# Nanobody recognition of the tail completion protein

The target was the tail completion protein, modelled with this sequence: MYIDAMAEACNLFDAEWSLTPIVYPNAPMPTIPSTGQYAGHYIRVYGGSTTVESELSTEKRKLDQGIITIDIHCPDGGAYITSGELAMEAAKIIDARYYDGVQFGTAAINRNAGYWPDGTNVTRIEVDYVCDYSY

The starting nanobody, numbered sequentially along its chain, was: EVQLVESGGGLVQTGDSLRLSCAASGSDSPILLMAWFRQAPGKQRELVARVFGDGDTGYADFAKVRFTISRDTAKQTVYLQMSSLRPEDTAVYYCAVYVSRTLYWGQGTQVTVSS

Modelled complex:
């Protein structure tokens, strides 16, 4: 059975993340609350790194690998400690996790990944993964 | 730098058993996957069995009954126990290890099963 690791990462965060809105690939921007503990904050889950290992699969079974990225978007002027707390909570969900046939690796957090065109500052989490499937 | 040391191959008779070993060294990061592949002359390399970091195992259809993969996490070593060997199992068997965004390959060990 085909396994889409990006879809599984999205499902995992959809099931377990509740602190801020989530921006999914190819989905419209959700409403971002302007009040509350995490006002102005949201996360973006995406991936798409294609790796060489997919070429080494047998004709009937594929070994897939790549990287999932979770960007913690903090509004300009937002507290540095808040983005750190959100990054740690996001990392806890996916770090070294096995979920729906996908083995995720160690979450690596970069506290200063720059800003997004919407003016938010980004803390970036990167997680590699492996999975295998038949099709 | 990850290094892989394979052992356990050889010449055996139909019906025999063999145990392959592959020890990984040089990684400071958790290994996400350890696997065995094989390649017979004139054929594409194919997955035999793999084990994920969490211990989940997977097998190719031809291996499900006769082969068992296992891992000793303390020694960072993966094993392939092969039973009821057949001439069609003759191949070079390769260890593969995925860690830190890189898939590492062993040099391979020859398994030859005679009639």
């Amino acid at each position: 059975m085909y396994i889409d690791a990006m879809a599984e990462a999205c499902n995992l965060f959809d099931a377990e993340w509740s602190l801020t809105p989530i921006v999914y690939p190819n989905a419209p921007m959700p409403t971002i609350p302007s009040t509350g503990q995490y006002a102005g904050h949201y996360i973006r889950v995406y991936g798409g790194s294609t790796t060489v290992e997919s070429e080494l699969s047998t004709e009937k079974r594929k070994l897939d690998q790549g990287i999932i990225t979770i960007d913690i978007h903090c509004p300009d002027g937002g507290a540095y400690i808040t983005s750190g707390e959100l990054a740690m909570e996001a990392a806890k969900i996916i770090d070294a996790r096995y979920y729906d046939g996908v083995q995720f690796g160690t979450a690596a957090i970069n506290r200063n990944a720059g800003y997004w065109p919407d003016g938010t500052n980004v803390t970036r989490i990167e997680v590699d993964y492996v999975c295998d499937y038949s099709y | 730098e990850v290094q892989l040391v394979e052992s356990g191959g050889g010449l055996v008779q139909t019906g025999d058993s063999l145990r392959l070993s592959c020890a990984a060294s040089g990684s400071d990061s958790p290994i996400l996957l350890m696997a065995w592949f094989r390649q017979a002359p004139g054929k594409q390399r194919e997955l035999v069995a793999r084990v994920f970091g969490d211990g989940d195992t997977g097998y190719a259809d031809f291996a499900k009954v006769r082969f068992t993969i296992s891992r000793d996490t303390a020694k960072q070593t993966v094993y392939l126990q092969m039973s009821s060997l057949r001439p069609e199992d003759t191949a070079v068997y390769y260890c593969a290890v995925y860690v830190s965004r890189t898939l590492y390959w062993g040099q391979g060990t020859q398994v030859t099963v005679s009639s």

No experiments stand behind the structures and binding outcomes described here; all are computed predictions.

## 1. Tyr98 to Arg

For the binder's Tyr98 to Arg mutation, predicted binding was lower. This CDR3 tyrosine had hydrogen-bonded to target Gln65 and packed against both it and Val130. The mutant could not be placed reliably, but a flexible, charged arginine was probably a poor substitute for a ring against valine. The starting sequence remained the working design.

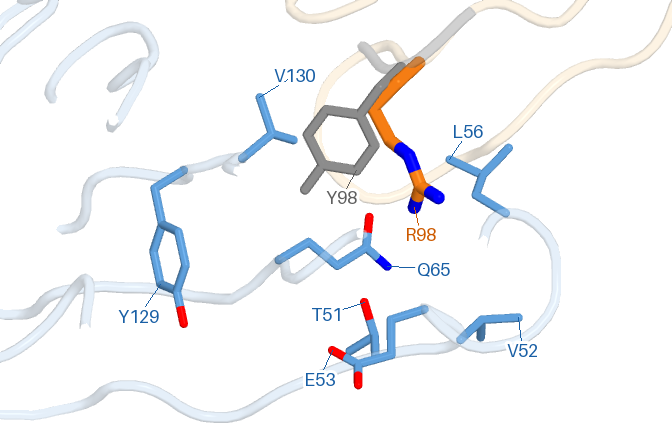
Binder Tyr98 to Arg near target Gln65 and Val130, with the old side chain gray, the new one orange and target residues blue. Dashes in these pictures mark polar contacts in a single prediction; some don't hold up in repeat predictions, and the text doesn't count them.

## 2. Arg50 to Tyr and Tyr59 to Thr

The CDR2 mutations Arg50 to Tyr and Tyr59 to Thr compromised predicted affinity. Arg50 had formed a salt bridge with target Asp132, despite lying near the like-charged Arg61. Tyrosine hydrogen-bonded to both and packed on target Leu63, while binder position 59 only grazed the target with either side chain. The lost charge pair may have outweighed these gains, and neither mutation was kept.

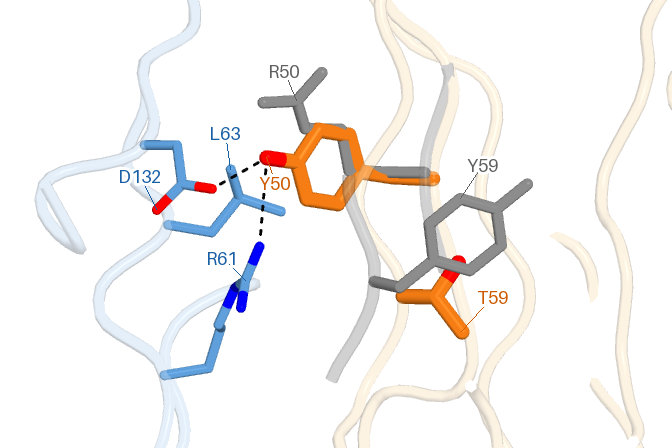
Arg50 to Tyr and Tyr59 to Thr, with target Arg61, Leu63 and Asp132.

## 3. Pro30 to Tyr and Arg101 to Gln

Against the working design, the mutant with Pro30 to Tyr and Arg101 to Gln won on predicted affinity. In CDR1, proline had scarcely reached target Thr106, whereas tyrosine packed on Ala96 and Gln103 and hydrogen-bonded to the latter. Binder Leu32 also gained contact with target Gln103 and Phe104. In CDR3, glutamine gave up the salt bridge to target Glu126 but kept the packing on Ile67 and Asp128 and the backbone hydrogen bond to Asp128. Fuller coverage of the target's loop plausibly paid for that loss, and both mutations were carried forward.

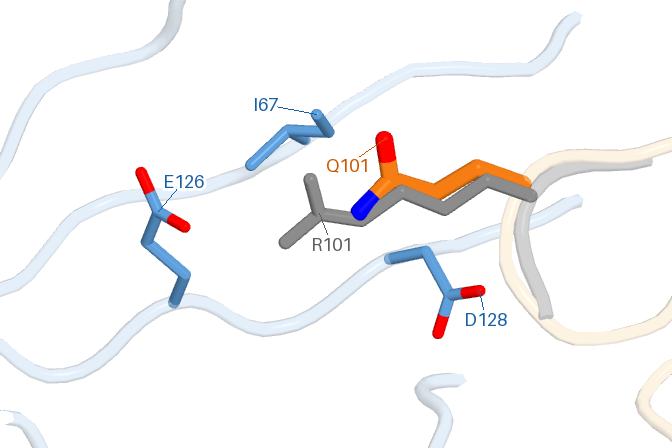
Arg101 to Gln, with target Ile67, Glu126 and Asp128.

## 4. Ser29 to Asn and Gln101 to Arg

Introducing Ser29 to Asn and Gln101 to Arg gave tighter modelled binding. Neither side chain at CDR1 position 29 made a lasting contact. Arginine at 101 restored the salt bridge with target Glu126, a possible source of the gain, although the mutations were not tested separately. Both entered the working design.

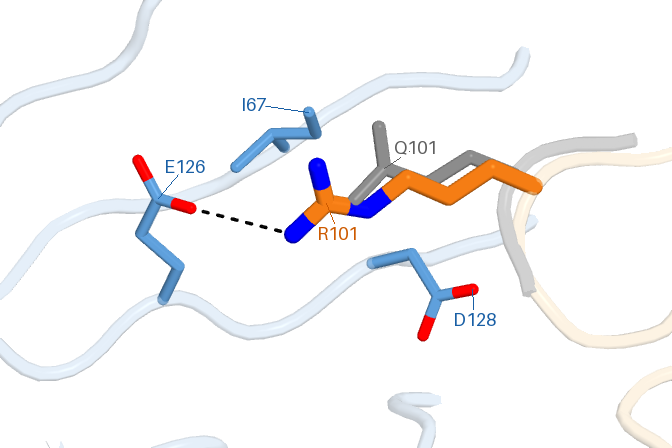
Gln101 to Arg, with target Ile67, Glu126 and Asp128.

## 5. Phe52 to Leu and Gly53 to Ala

In this binder, Phe52 to Leu with Gly53 to Ala reduced predicted binding. The CDR2 phenylalanine had spanned the target's Tyr98, Gln103, Val130 and Cys131, but the smaller leucine reached only the tyrosine. Alanine packed on target Gln103 without the backbone hydrogen bond that glycine had made. Either loss could have mattered, and the pair was discarded.

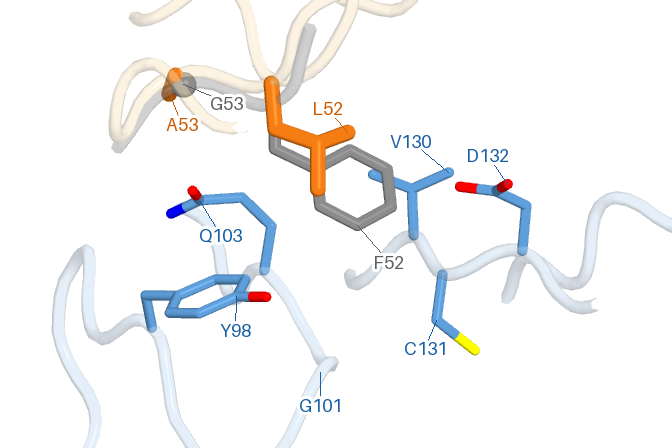
Phe52 to Leu and Gly53 to Ala, with target Tyr98, Gln103, Val130 and Cys131.

## 6. Leu32 to Phe

For Leu32 to Phe, predicted binding was much lower. This CDR1 leucine had nestled against the target's Gln103–Gly105 loop and Asp128–Val130 strand. No dependable bound structure emerged for the mutant, perhaps because a broad, rigid ring did not fit there. Leucine stayed.

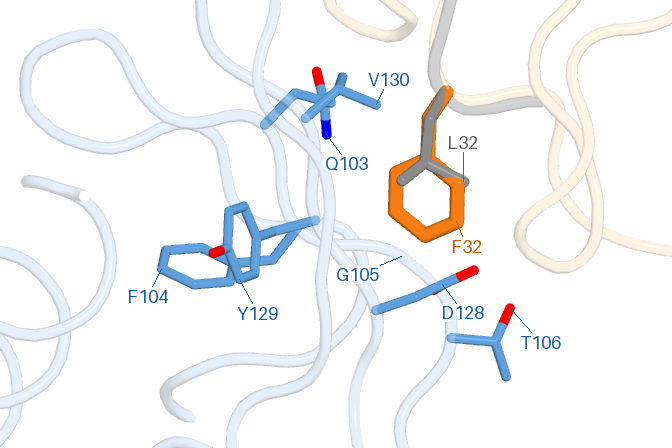
Leu32 to Phe, overlaid on the earlier pose, with target Gln103–Thr106 and Asp128–Val130.

## 7. Leu32 to His

The Leu32 to His mutation severely compromised predicted affinity and left the binding arrangement uncertain. Histidine is smaller than phenylalanine but also flat, and its polar nitrogens need partners when buried. Both shape and polarity may have disfavored it, and it was not adopted.

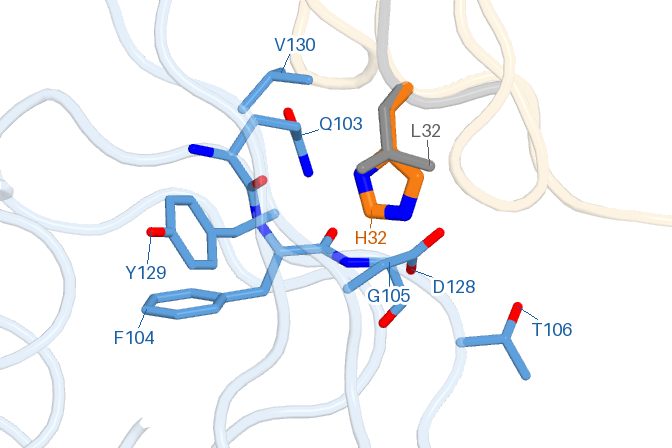
Leu32 to His, overlaid on the earlier pose, with target Gln103–Thr106 and Asp128–Val130.

## 8. Tyr59 to Trp

Against the working design, the Tyr59 to Trp mutant roughly tied on predicted affinity. Tyrosine had made a backbone hydrogen bond to target Arg61, whereas tryptophan held no persistent contact. That bond apparently contributed little, and tyrosine was retained.

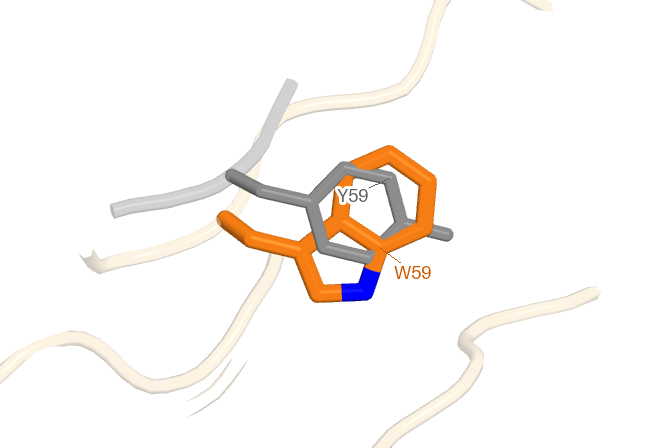
Tyr59 to Trp, with no target residue near enough to be drawn.

## 9. Tyr30 to Met and Leu33 to Asn

Introducing Tyr30 to Met and Leu33 to Asn gave much looser modelled binding. Tyr30 had rested on target Ala96 and Gln103, and Leu33 on the target's helical Leu56. The mutant could not be positioned with confidence. Losing the ring or placing an amide against leucine could each have weakened CDR1 packing, and neither mutation was kept.

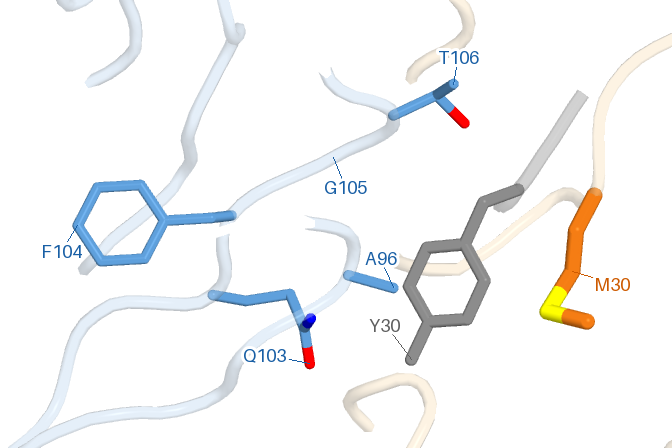
Tyr30 to Met, overlaid on the earlier pose, with target Ala96 and Gln103–Thr106.

## 10. Arg50 to Glu and Tyr59 to Phe

In this binder, Arg50 to Glu with Tyr59 to Phe sharply reduced predicted binding, leaving no trustworthy model of the complex. Glutamate might have complemented target Arg61, but it replaced the salt bridge partner of Asp132 with a like charge. Since position 59 had tolerated tryptophan, charge reversal seemed the likelier cause. The working design was unchanged.

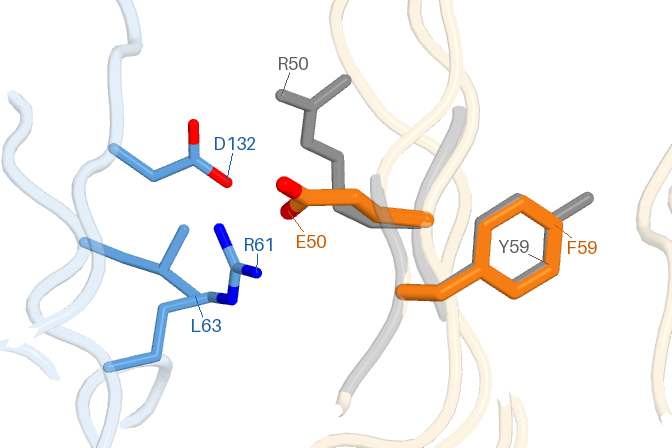
Arg50 to Glu and Tyr59 to Phe, overlaid on the earlier pose, with target Arg61, Leu63 and Asp132.

## 11. Leu33 to Trp and Tyr98 to Gln

For the binder's Leu33 to Trp and Tyr98 to Gln, predicted binding was far lower, and the mutant's placement was unresolved. Tryptophan added bulk where leucine had met target Leu56, and glutamine removed the ring that had lain on target Gln65 and Val130. Crowding, lost packing or both may have been responsible, and the pair was dropped.

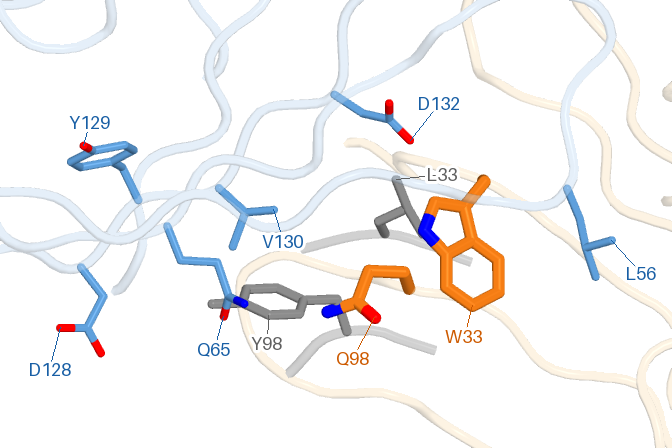
Leu33 to Trp and Tyr98 to Gln, with target Leu56, Gln65 and Val130.

## 12. Leu32 to Glu and Phe52 to Tyr

The Leu32 to Glu and Phe52 to Tyr mutations greatly compromised predicted affinity, and no convincing complex was obtained. Glutamate would have brought a negative charge into a packed site beside target Asp128, while tyrosine added a hydroxyl to the ring that had met target Val130 and Cys131. Earlier results at position 32 cast more suspicion on glutamate, but neither mutation was kept.

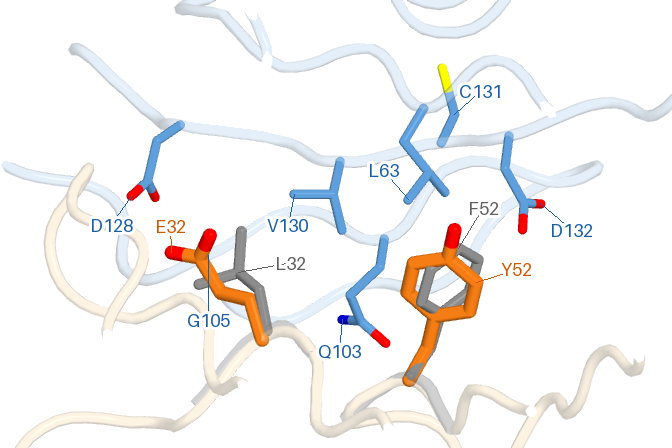
Leu32 to Glu and Phe52 to Tyr, overlaid on the earlier pose, with target Gln103, Asp128, Val130 and Cys131.

## 13. Leu32 to Ile

Against the working design, the Leu32 to Ile mutant lost on predicted affinity, though less heavily than the earlier mutants at this position. Isoleucine preserved most of leucine's packing but missed target Phe104, while binder Leu33 gained contact with target Val130. Because these isomers differ in branching, the site appeared to read shape as well as hydrophobicity. Leucine remained.

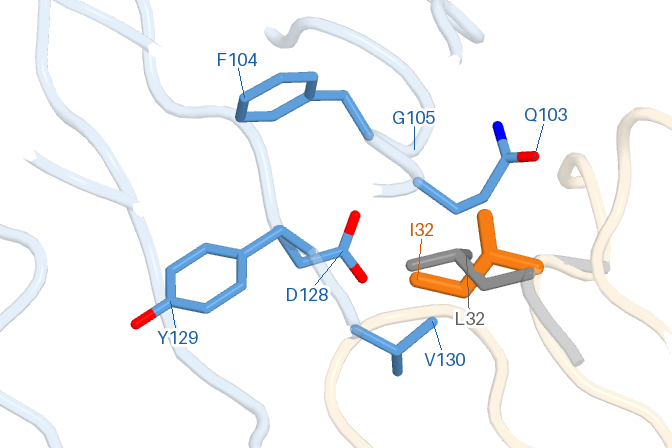
Leu32 to Ile, with target Gln103–Gly105 and Asp128–Val130.

## 14. Leu32 to Asn

Introducing Leu32 to Asn gave far looser modelled binding and no reliable placement. Asparagine branches at the same carbon as leucine but ends in a polar amide, which is costly to strip of water. A similar outline was apparently insufficient, and the mutation was set aside.

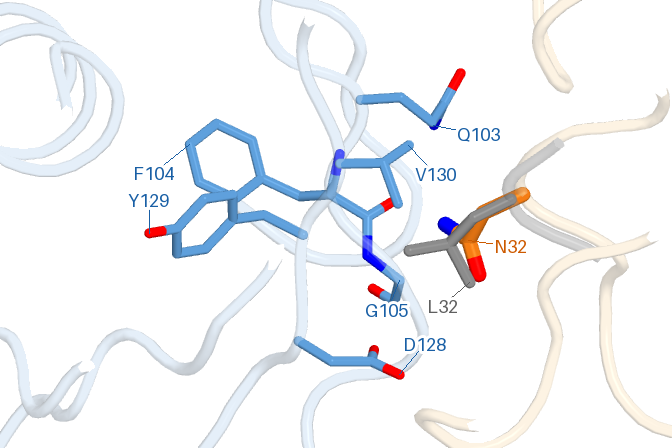
Leu32 to Asn, overlaid on the earlier pose, with target Gln103–Gly105 and Asp128–Val130.

## 15. Asp56 to Tyr

In this binder, Asp56 to Tyr boosted predicted binding. The CDR2 aspartate had packed on and hydrogen-bonded to the target's Tyr98, and the new tyrosine made both kinds of contact with target Asp132 instead. CDR1 gained packing on target Leu63, Gly105 and Thr106, although binder Leu32, Phe37 and Leu47 lost contact with target Gln103, Thr58 and Arg61, respectively. Replacing an acid with a hydrogen-bond donor near Asp132 plausibly helped, and the mutation was carried forward.

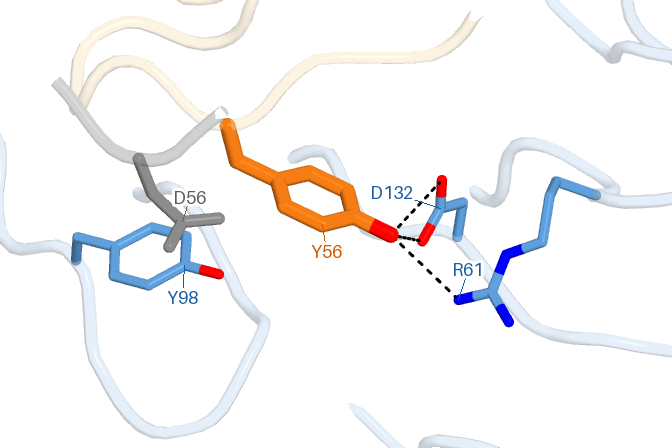
Asp56 to Tyr, with target Arg61, Tyr98 and Asp132.

## 16. Asp54 to Gly and Tyr56 to Arg

For Asp54 to Gly with Tyr56 to Arg, predicted binding was higher. Arginine formed a salt bridge with target Asp132 and packed on the target's Tyr98, despite the nearby positive charge of Arg61. Glycine, also in CDR2, gave up aspartate's packing on that tyrosine but kept the backbone hydrogen bond to target Gln103. Binder Leu32 regained target Gln103, and framework Arg45 paired with target Glu55. Better charge matching was a plausible explanation, though neither mutation could be credited alone. Both joined the working design.

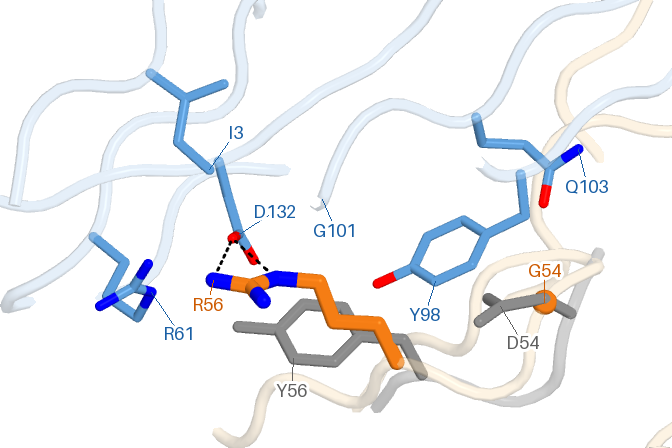
Asp54 to Gly and Tyr56 to Arg, with target Arg61, Tyr98, Gln103 and Asp132.

## 17. Gly54 to Tyr and Arg101 to Asn

The Gly54 to Tyr and Arg101 to Asn mutations sharply compromised predicted affinity. Both positions kept their backbone hydrogen bonds, and the new ring packed on the target's Tyr98, but the short asparagine lost packing on target Ile67 and Asp128. Binder Arg50 also lost packing on target Leu56 and Asp132, as did binder Phe52 on target Gln103. Bulk at 54 may have displaced CDR2 while shortening 101 loosened CDR3. Neither mutation was kept.

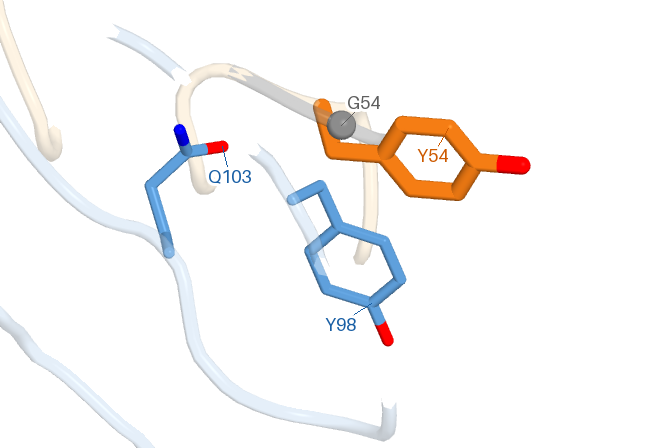
Gly54 to Tyr, with target Tyr98 and Gln103.

## 18. Gly54 to Asp and Arg56 to Asn

Against the working design, the mutant with Gly54 to Asp and Arg56 to Asn lost heavily on predicted affinity. Both new side chains packed on the target's Tyr98, but the salt bridge from position 56 to target Asp132 disappeared, and CDR1 lost contacts with target Gly105 and Thr106. Gains elsewhere, including a salt bridge from binder Arg101 to target Glu126, did not compensate. The result again suggested a preference for a more positive CDR2, and the pair was discarded.

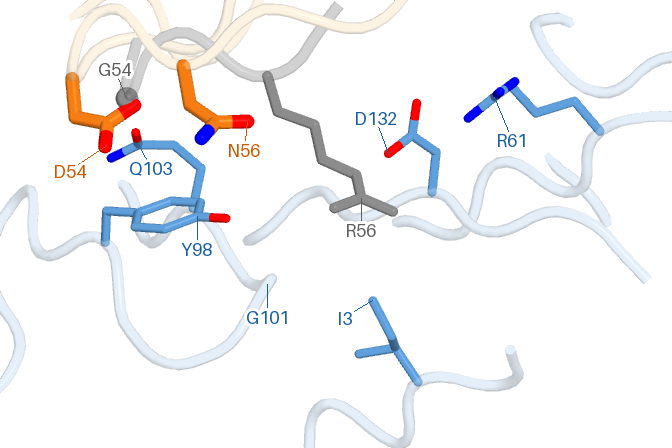
Gly54 to Asp and Arg56 to Asn, with target Arg61, Tyr98, Gln103 and Asp132.

## What the predictions favored

The best design was mutant 16, which differed from the start by Ser29 to Asn, Pro30 to Tyr, Asp54 to Gly and Asp56 to Arg. Its interface was modelled with confidence, and its predicted binding was far better than that of the starting nanobody.

Its sequence was: EVQLVESGGGLVQTGDSLRLSCAASGSDNYILLMAWFRQAPGKQRELVARVFGGGRTGYADFAKVRFTISRDTAKQTVYLQMSSLRPEDTAVYYCAVYVSRTLYWGQGTQVTVSS

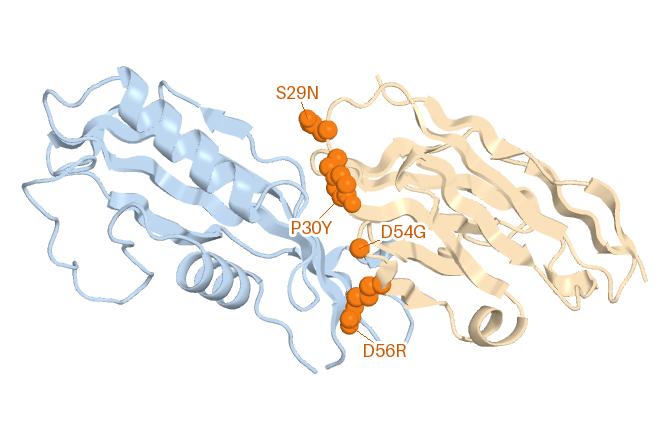
The final complex, with the target pale blue, the binder pale orange and side chains that differ from the start as orange spheres.

The predictions favored close nonpolar packing around target Val130 and the Gln103–Gly105 loop. The clearest requirement was leucine at binder position 32, where aromatic and polar replacements fared very poorly and even isoleucine fell short. Rings at binder positions 52 and 98 flanked target Val130, while binder Tyr30 covered target Ala96 and Gly105, and binder Leu33 met target Leu56 and Leu63. Of these supporting positions, only 98 was mutated alone.

Around target Asp132, the predictions favored arginines at binder positions 50 and 56, even with target Arg61 nearby. Glycines at binder positions 53 and 54 accompanied backbone hydrogen bonds to target Gln103. A long side chain at binder position 101 preserved packing on target Ile67 and Asp128, although its salt bridge to Glu126 came and went. Binder position 59 appeared tolerant.

The changes to avoid, on this computed evidence, were altering the shape or polarity of binder Leu32, removing the binder's interface rings and placing acids near target Asp132. Paired mutants also argued, less firmly, against replacing binder Leu33, enlarging the CDR2 glycines or putting a short side chain at 101.